Interviewer: A histidine sits on a loop of acylphosphatase from Methanogenium, facing a 65-residue minibinder.

The target is: MERDATGVLQRTVGIIVTGRVQHVGFRACVKKTAQNLAVTGVVMNLPDGTVSIRATAEPVILEKFVSLLYSCPRALVRDVRIADETDCVFDGFSIVFAE

The starting binder is: QSELEEKINKFLDEKFPEEYDEYWMFVYKNGAGGLESLLEFIEARAKTNKKYQELYEEVKKEFLQ

In silico complex, binder last:
Amino acid sequence: MERDATGVLQRTVGIIVTGRVQHVGFRACVKKTAQNLAVTGVVMNLPDGTVSIRATAEPVILEKFVSLLYSCPRALVRDVRIADETDCVFDGFSIVFAE
Amino acid sequence: QSELEEKINKFLDEKFPEEYDEYWMFVYKNGAGGLESLLEFIEARAKTNKKYQELYEEVKKEFLQ
């Protein structure tokens, strides 16, 4: 049973980012942005060249988080696809690696 | 960004991804970037960290003859 420490509605989304987004420090930018907004979740590179993010926060915070991804230095974000996912509790925001 | 820099970035992200992400967290905190900053970051840490020592030796061997 997850506990809502803030007492506000939290939402979990899956995000797929397409563009020049691997090998340019994008995951670190995503993590830094998430930390500044108190977004929890994970980010990882996918084999097809995209970046996968799972993120949990208030809906309005998630909107801001997504908008800021376009501003990451050295990256060129061409497309962001967002889908609702089953609510999930994360311990902070982490860069993870496929296994 | 030079072709050499791109190759080194890709190599590090694929083979030493955790150390590569540490570099970018450092850049976002302190500024700077580019190949010279990357090599300085690696070299400094290779003095006291075996993983960074391995990483630096591989970069020198593969790219910096």
């Amino acid at each position: 049973m997850e506990r809502d420490a803030t007492g506000v509605l939290q939402r979990t989304v899956g995000i797929i980012v397409t563009g020049r987004v691997q090998h340019v420090g994008f995951r670190a930018c995503v993590k830094k942005t998430a930390q500044n907004l108190a977004v929890t979740g994970v980010v990882m590179n996918l084999p097809d060249g995209t970046v996968s993010i799972r993120a949990t926060a208030e809906p309005v915070i998630l909107e801001k988080f997504v908008s800021l991804l376009y501003s990451c230095p050295r990256a060129l974000v061409r497309d962001v696809r967002i889908a609702d996912e089953t609510d999930c509790v994360f311990d902070g925001f982490s860069i993870v690696f496929a296994e | 960004q030079s072709e050499l820099e791109e190759k080194i970035n890709k190599f590090l992200d694929e083979k030493f991804p955790e150390e590569y992400d540490e570099y970018w967290m450092f850049v976002y905190k302190n500024g700077a970037g580019g190949l010279e900053s990357l090599l300085e970051f690696i070299e400094a840490r290779a003095k006291t960290n075996k993983k960074y020592q391995e990483l630096y030796e591989e970069v020198k061997k593969e790219f910096l003859q």

How should we read the effects of editing this binder?

Designer: Every structure, and whether each edit helps or hurts binding, is a computed prediction that no measurement confirms.

Interviewer: Take E5R/K10L. E5 forms a salt bridge with target R74, and K10 rests against target H23.

Designer: It ranks worse than the start. L10 still meets H23, but R5 finds no lasting partner. Repulsion from R74 may contribute.

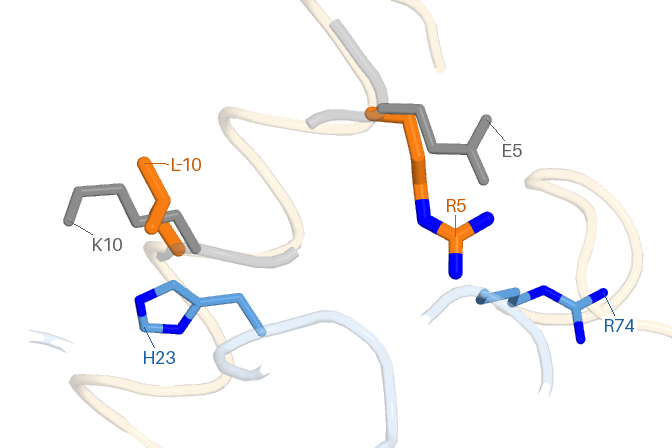
E5R/K10L near target H23 and R74, with old side chains gray, new ones orange and target residues blue. Here and below, any dashes link polar atoms that lie close in one sampled model; the text counts only contacts that most of the models share.

Interviewer: And Q1D/D13H? Q1 grazes target R20 and R74. D13 lies against target H23, hydrogen-bonds to it, its backbone and target N45, and pairs with target R27.

Designer: It scores far below the start, with no reliable placement on the target. Losing the D13 carboxylate is the likelier cause, though neither edit is isolated.

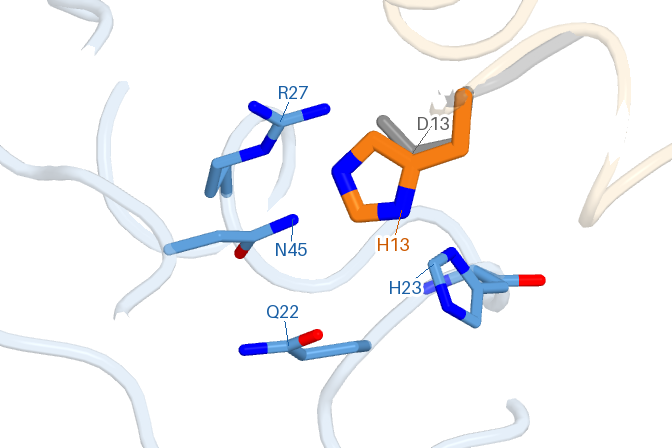
D13H overlaid on the earlier pose, near target H23, R27 and N45.

Interviewer: What about K10E/D13E/Y20H? All three original residues touch target H23, and Y20, like D13, hydrogen-bonds to its backbone.

Designer: It underperforms in silico, and its pose is uncertain. Keeping the charge at binder position 13 is apparently not enough in this combination.

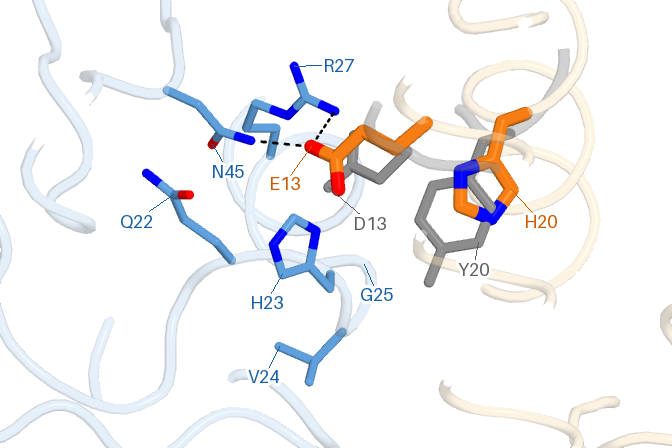
D13E/Y20H near target H23, R27 and N45.

Interviewer: Q1Y/E14R? Q1 skims target R20 and R74, and E14 brushes target H23.

Designer: It ranks far worse than the start and has no dependable pose. Such light original contacts don't explain the drop.

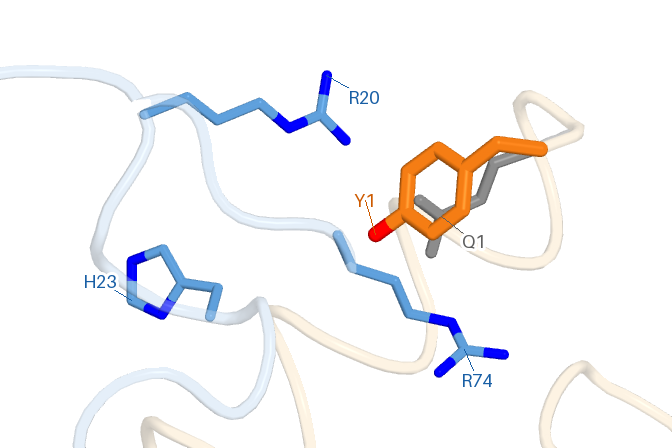
Q1Y near target R20, H23 and R74.

Interviewer: D13Y/D21E changes both partners of target R27. D21 also leans on target I95.

Designer: This is expected to be a much weaker binder. Its contacts are unresolved, but a bulky ring and a longer acid may fit poorly around R27.

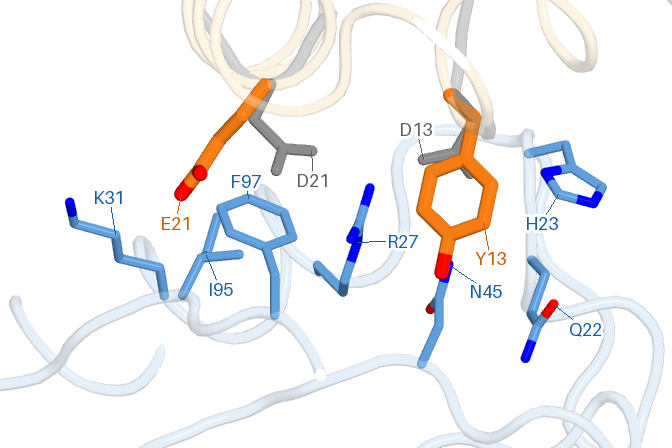
D13Y/D21E overlaid on the earlier pose, near target H23, R27 and I95.

Interviewer: How about E14Q/P17L? E14 grazes target H23, while P17 sits against target F97.

Designer: The pair is predicted to be severely damaging, leaving no trustworthy pose. Proline may shape the start of the binder's second helix, but E14Q could also matter.

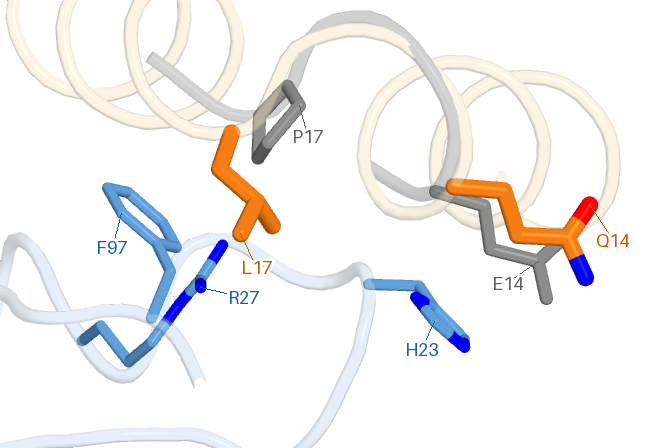
E14Q/P17L overlaid on the earlier pose, near target H23, R27 and F97.

Interviewer: D13T/E14N/Y28N alters two acids beside target H23, plus Y28, which hydrogen-bonds to the target's G25 backbone and contacts its A28, C29 and P73.

Designer: It scores far below the start and cannot be placed reliably. Disturbing two patches at once probably costs too much.

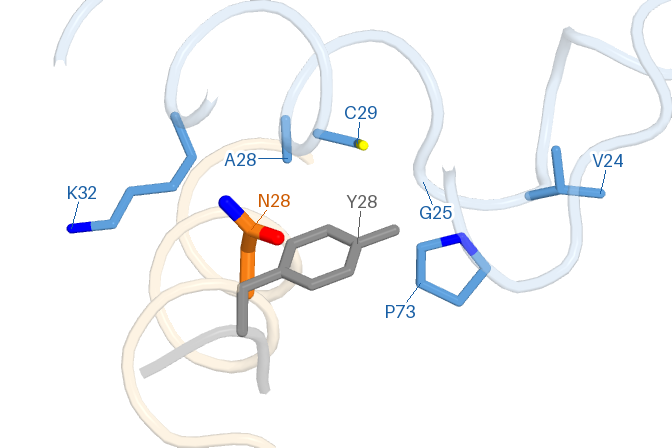
Y28N near target G25, A28, C29 and P73.

Interviewer: What of W24A alone? The tryptophan lies across target V24, G25 and R74.

Designer: It ranks far worse, with no convincing pose. Alanine's methyl presumably cannot replace the broad surface that the ring buries.

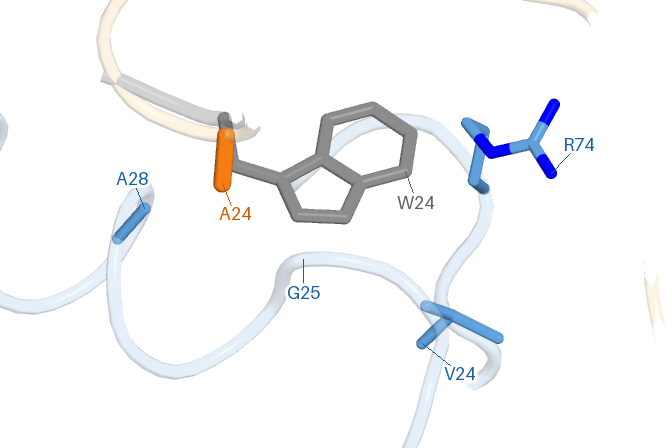
W24A overlaid on the earlier pose, near target V24, G25 and R74.

Interviewer: And N9Q, where N9 just reaches target H23?

Designer: It underperforms the start in silico. Q9 touches H23 just as lightly, so the contacts offer no explanation.

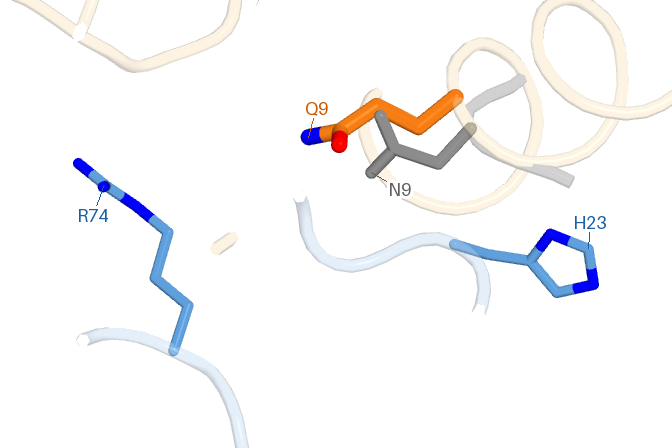
N9Q near target H23 and R74.

Interviewer: Consider K10I/K29E/Y52F. K10 meets target H23, while K29 and Y52 have no stable target contact.

Designer: It outperforms the start in silico and becomes the current lead. I10 rests on H23, E29 brushes target K32, and F52 stays off the interface. Nonpolar packing or charge complementarity could help, but the credit can't be divided.

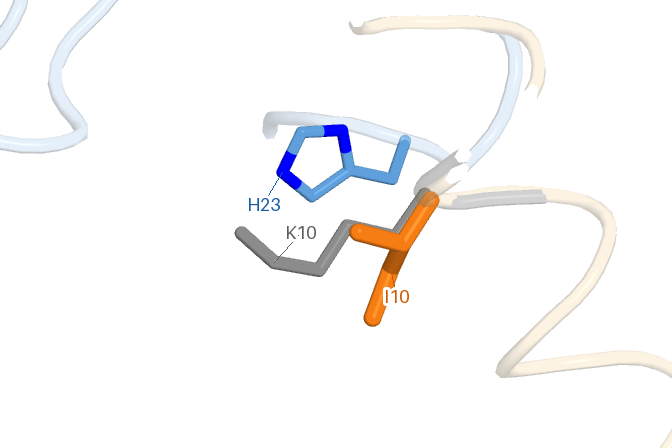
K10I beside target H23.

Interviewer: What does D13L do to that lead? D13 still hydrogen-bonds to target H23 and pairs with target R27.

Designer: It is predicted to be highly damaging, and the pose becomes uncertain. This isolates D13: leucine is similar in size, so the missing charge and hydrogen bonds are the likely cause.

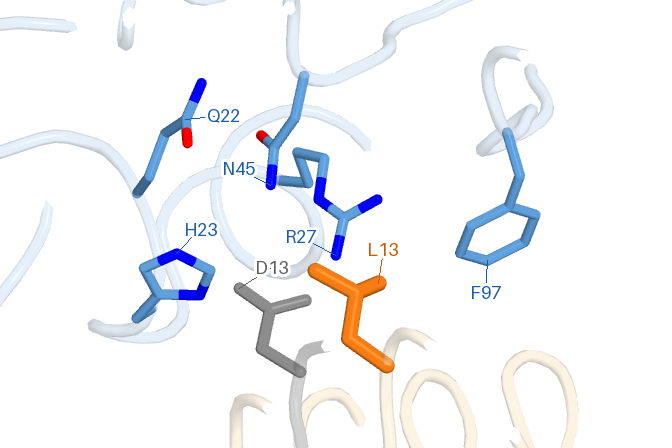
D13L near target H23, R27 and N45.

Interviewer: And D21S, replacing the acid that bridges to target R27 and touches target I95?

Designer: It is predicted to be tolerated, ranking about level, so the current lead keeps D21. S21 only skims target R27, I95 and F97, suggesting this salt bridge is dispensable.

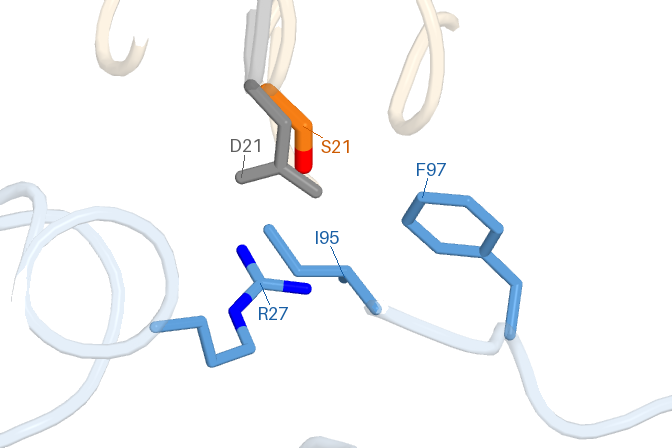
D21S near target R27, I95 and F97.

Interviewer: E18A/D21L/A32S? E18 contacts target F97, D21 meets target R27 and I95, and the A32 backbone hydrogen-bonds to target R74.

Designer: It scores below the current lead. L21 retains only I95, A18 and S32 lose their partners, and binder D13 loses its bond to the target's H23 backbone. Any of these losses might contribute.

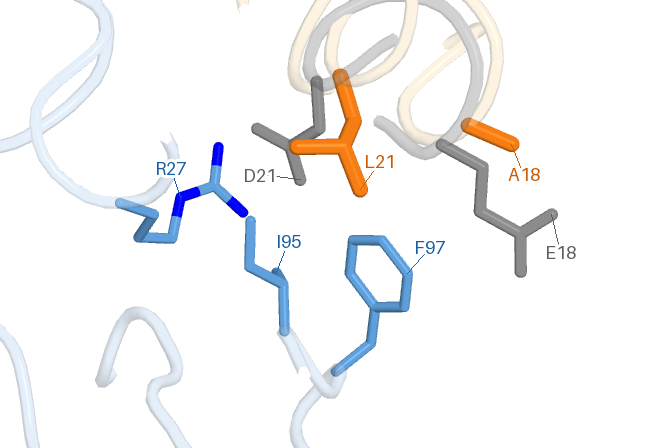
E18A/D21L near target R27, I95 and F97.

Interviewer: What about Y28I? The tyrosine bonds to the target's G25 backbone and lies against its A28, C29 and P73.

Designer: This variant is expected to be a stronger binder and becomes the current lead. I28 gives up the hydrogen bond and nestles against target A28 and K32. A compact hydrophobic side chain seems to suit that helix face.

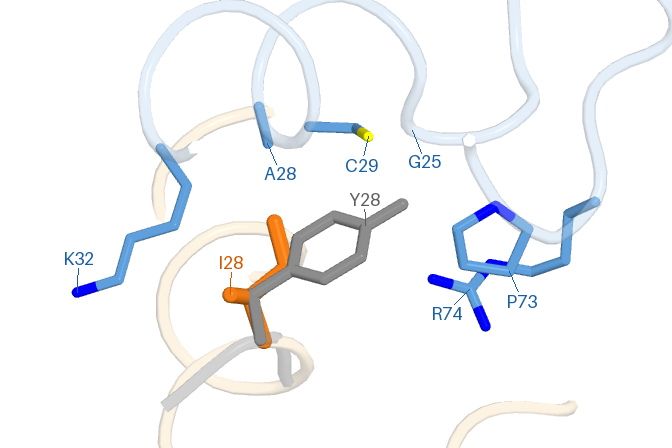
Y28I near target G25, A28, C29, K32 and P73.

Interviewer: Now D21S/G33S/S37A. D21 engages target R27 and I95, and the other two lack steady partners.

Designer: It ranks better, and all three edits carry forward. S21 settles against target F97, S33 grazes target R74, and A37 has no lasting contact. Since D21S alone is neutral in the earlier lead, the gain may depend on its companions or on binder I28.

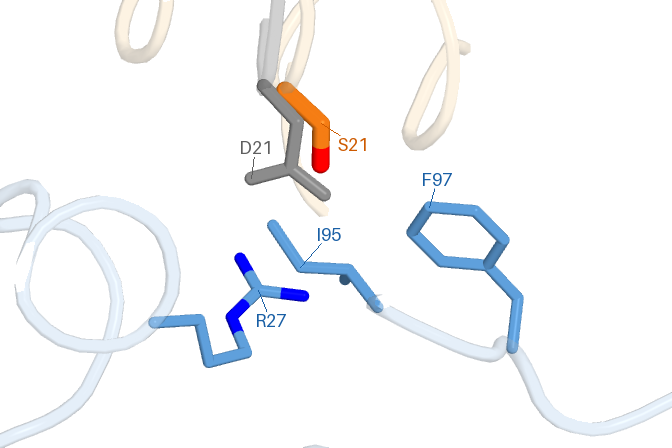
D21S beside target R27, I95 and F97.

Interviewer: Q1P/E18K? Q1 brushes target R20, and E18 rests on target F97.

Designer: It scores above the current lead and replaces it. P1 has no stable target contact, while K18 stays on F97. The contacts don't reveal why it gains or which edit helps.

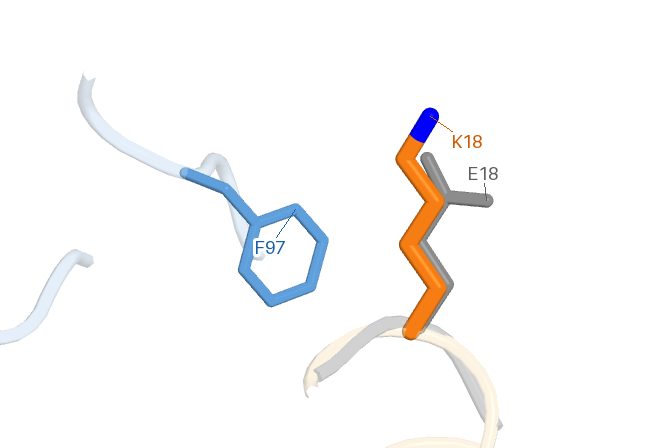
E18K beside target F97.

Interviewer: And I10K/K18E, restoring the original residues where I10 meets target H23 and K18 meets target F97?

Designer: It ranks worse, so the current lead stands. Both contacts persist, leaving the cause unclear, but at least one of I10 and K18 appears useful.

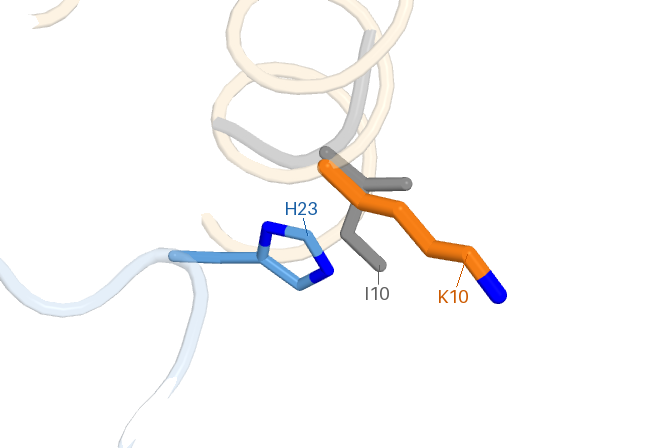
I10K beside target H23.

Interviewer: Which design comes out on top?

Designer: The one carrying Q1P/K10I/E18K/D21S/Y28I/K29E/G33S/S37A/Y52F. It ranks far better than the start, with a confidently predicted interface in which binder E29 forms a salt bridge with target K32.

Its sequence is: PSELEEKINIFLDEKFPKEYSEYWMFVIENGASGLEALLEFIEARAKTNKKFQELYEEVKKEFLQ

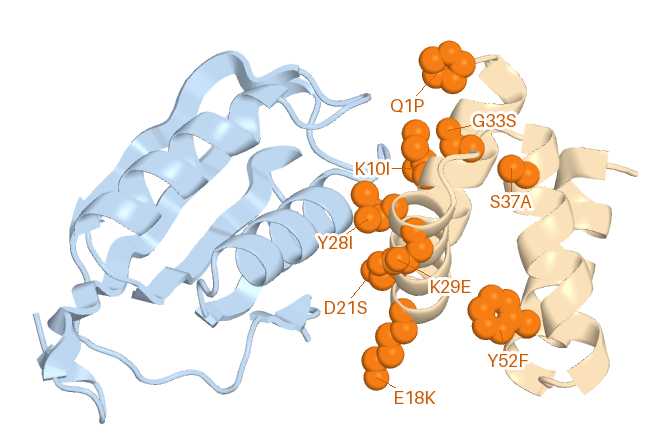
The final complex, with the target pale blue, the binder pale orange and side chains that differ from the start as orange spheres.

Interviewer: So what does this target want from a binder?

Designer: The predictions favor aspartate at binder position 13 to engage target H23, R27 and N45, tryptophan at 24 to cover target V24, G25 and R74, and isoleucine at 28 against target A28 and K32. Single edits support each choice.

With less certainty, because the evidence comes from combined edits, they favor nonpolar I10 and hydrogen-bonding Y20 around target H23. The same goes for rigid P17, long K18 and small S21 around target F97, and acidic E29 opposite target K32.

They argue against replacing binder D13 or shrinking W24, and suggest caution at E14, since every combination that changes it ranks far worse. Not every polar contact needs preserving: the best design does without both the D21 salt bridge and the Y28 hydrogen bond of the starting binder.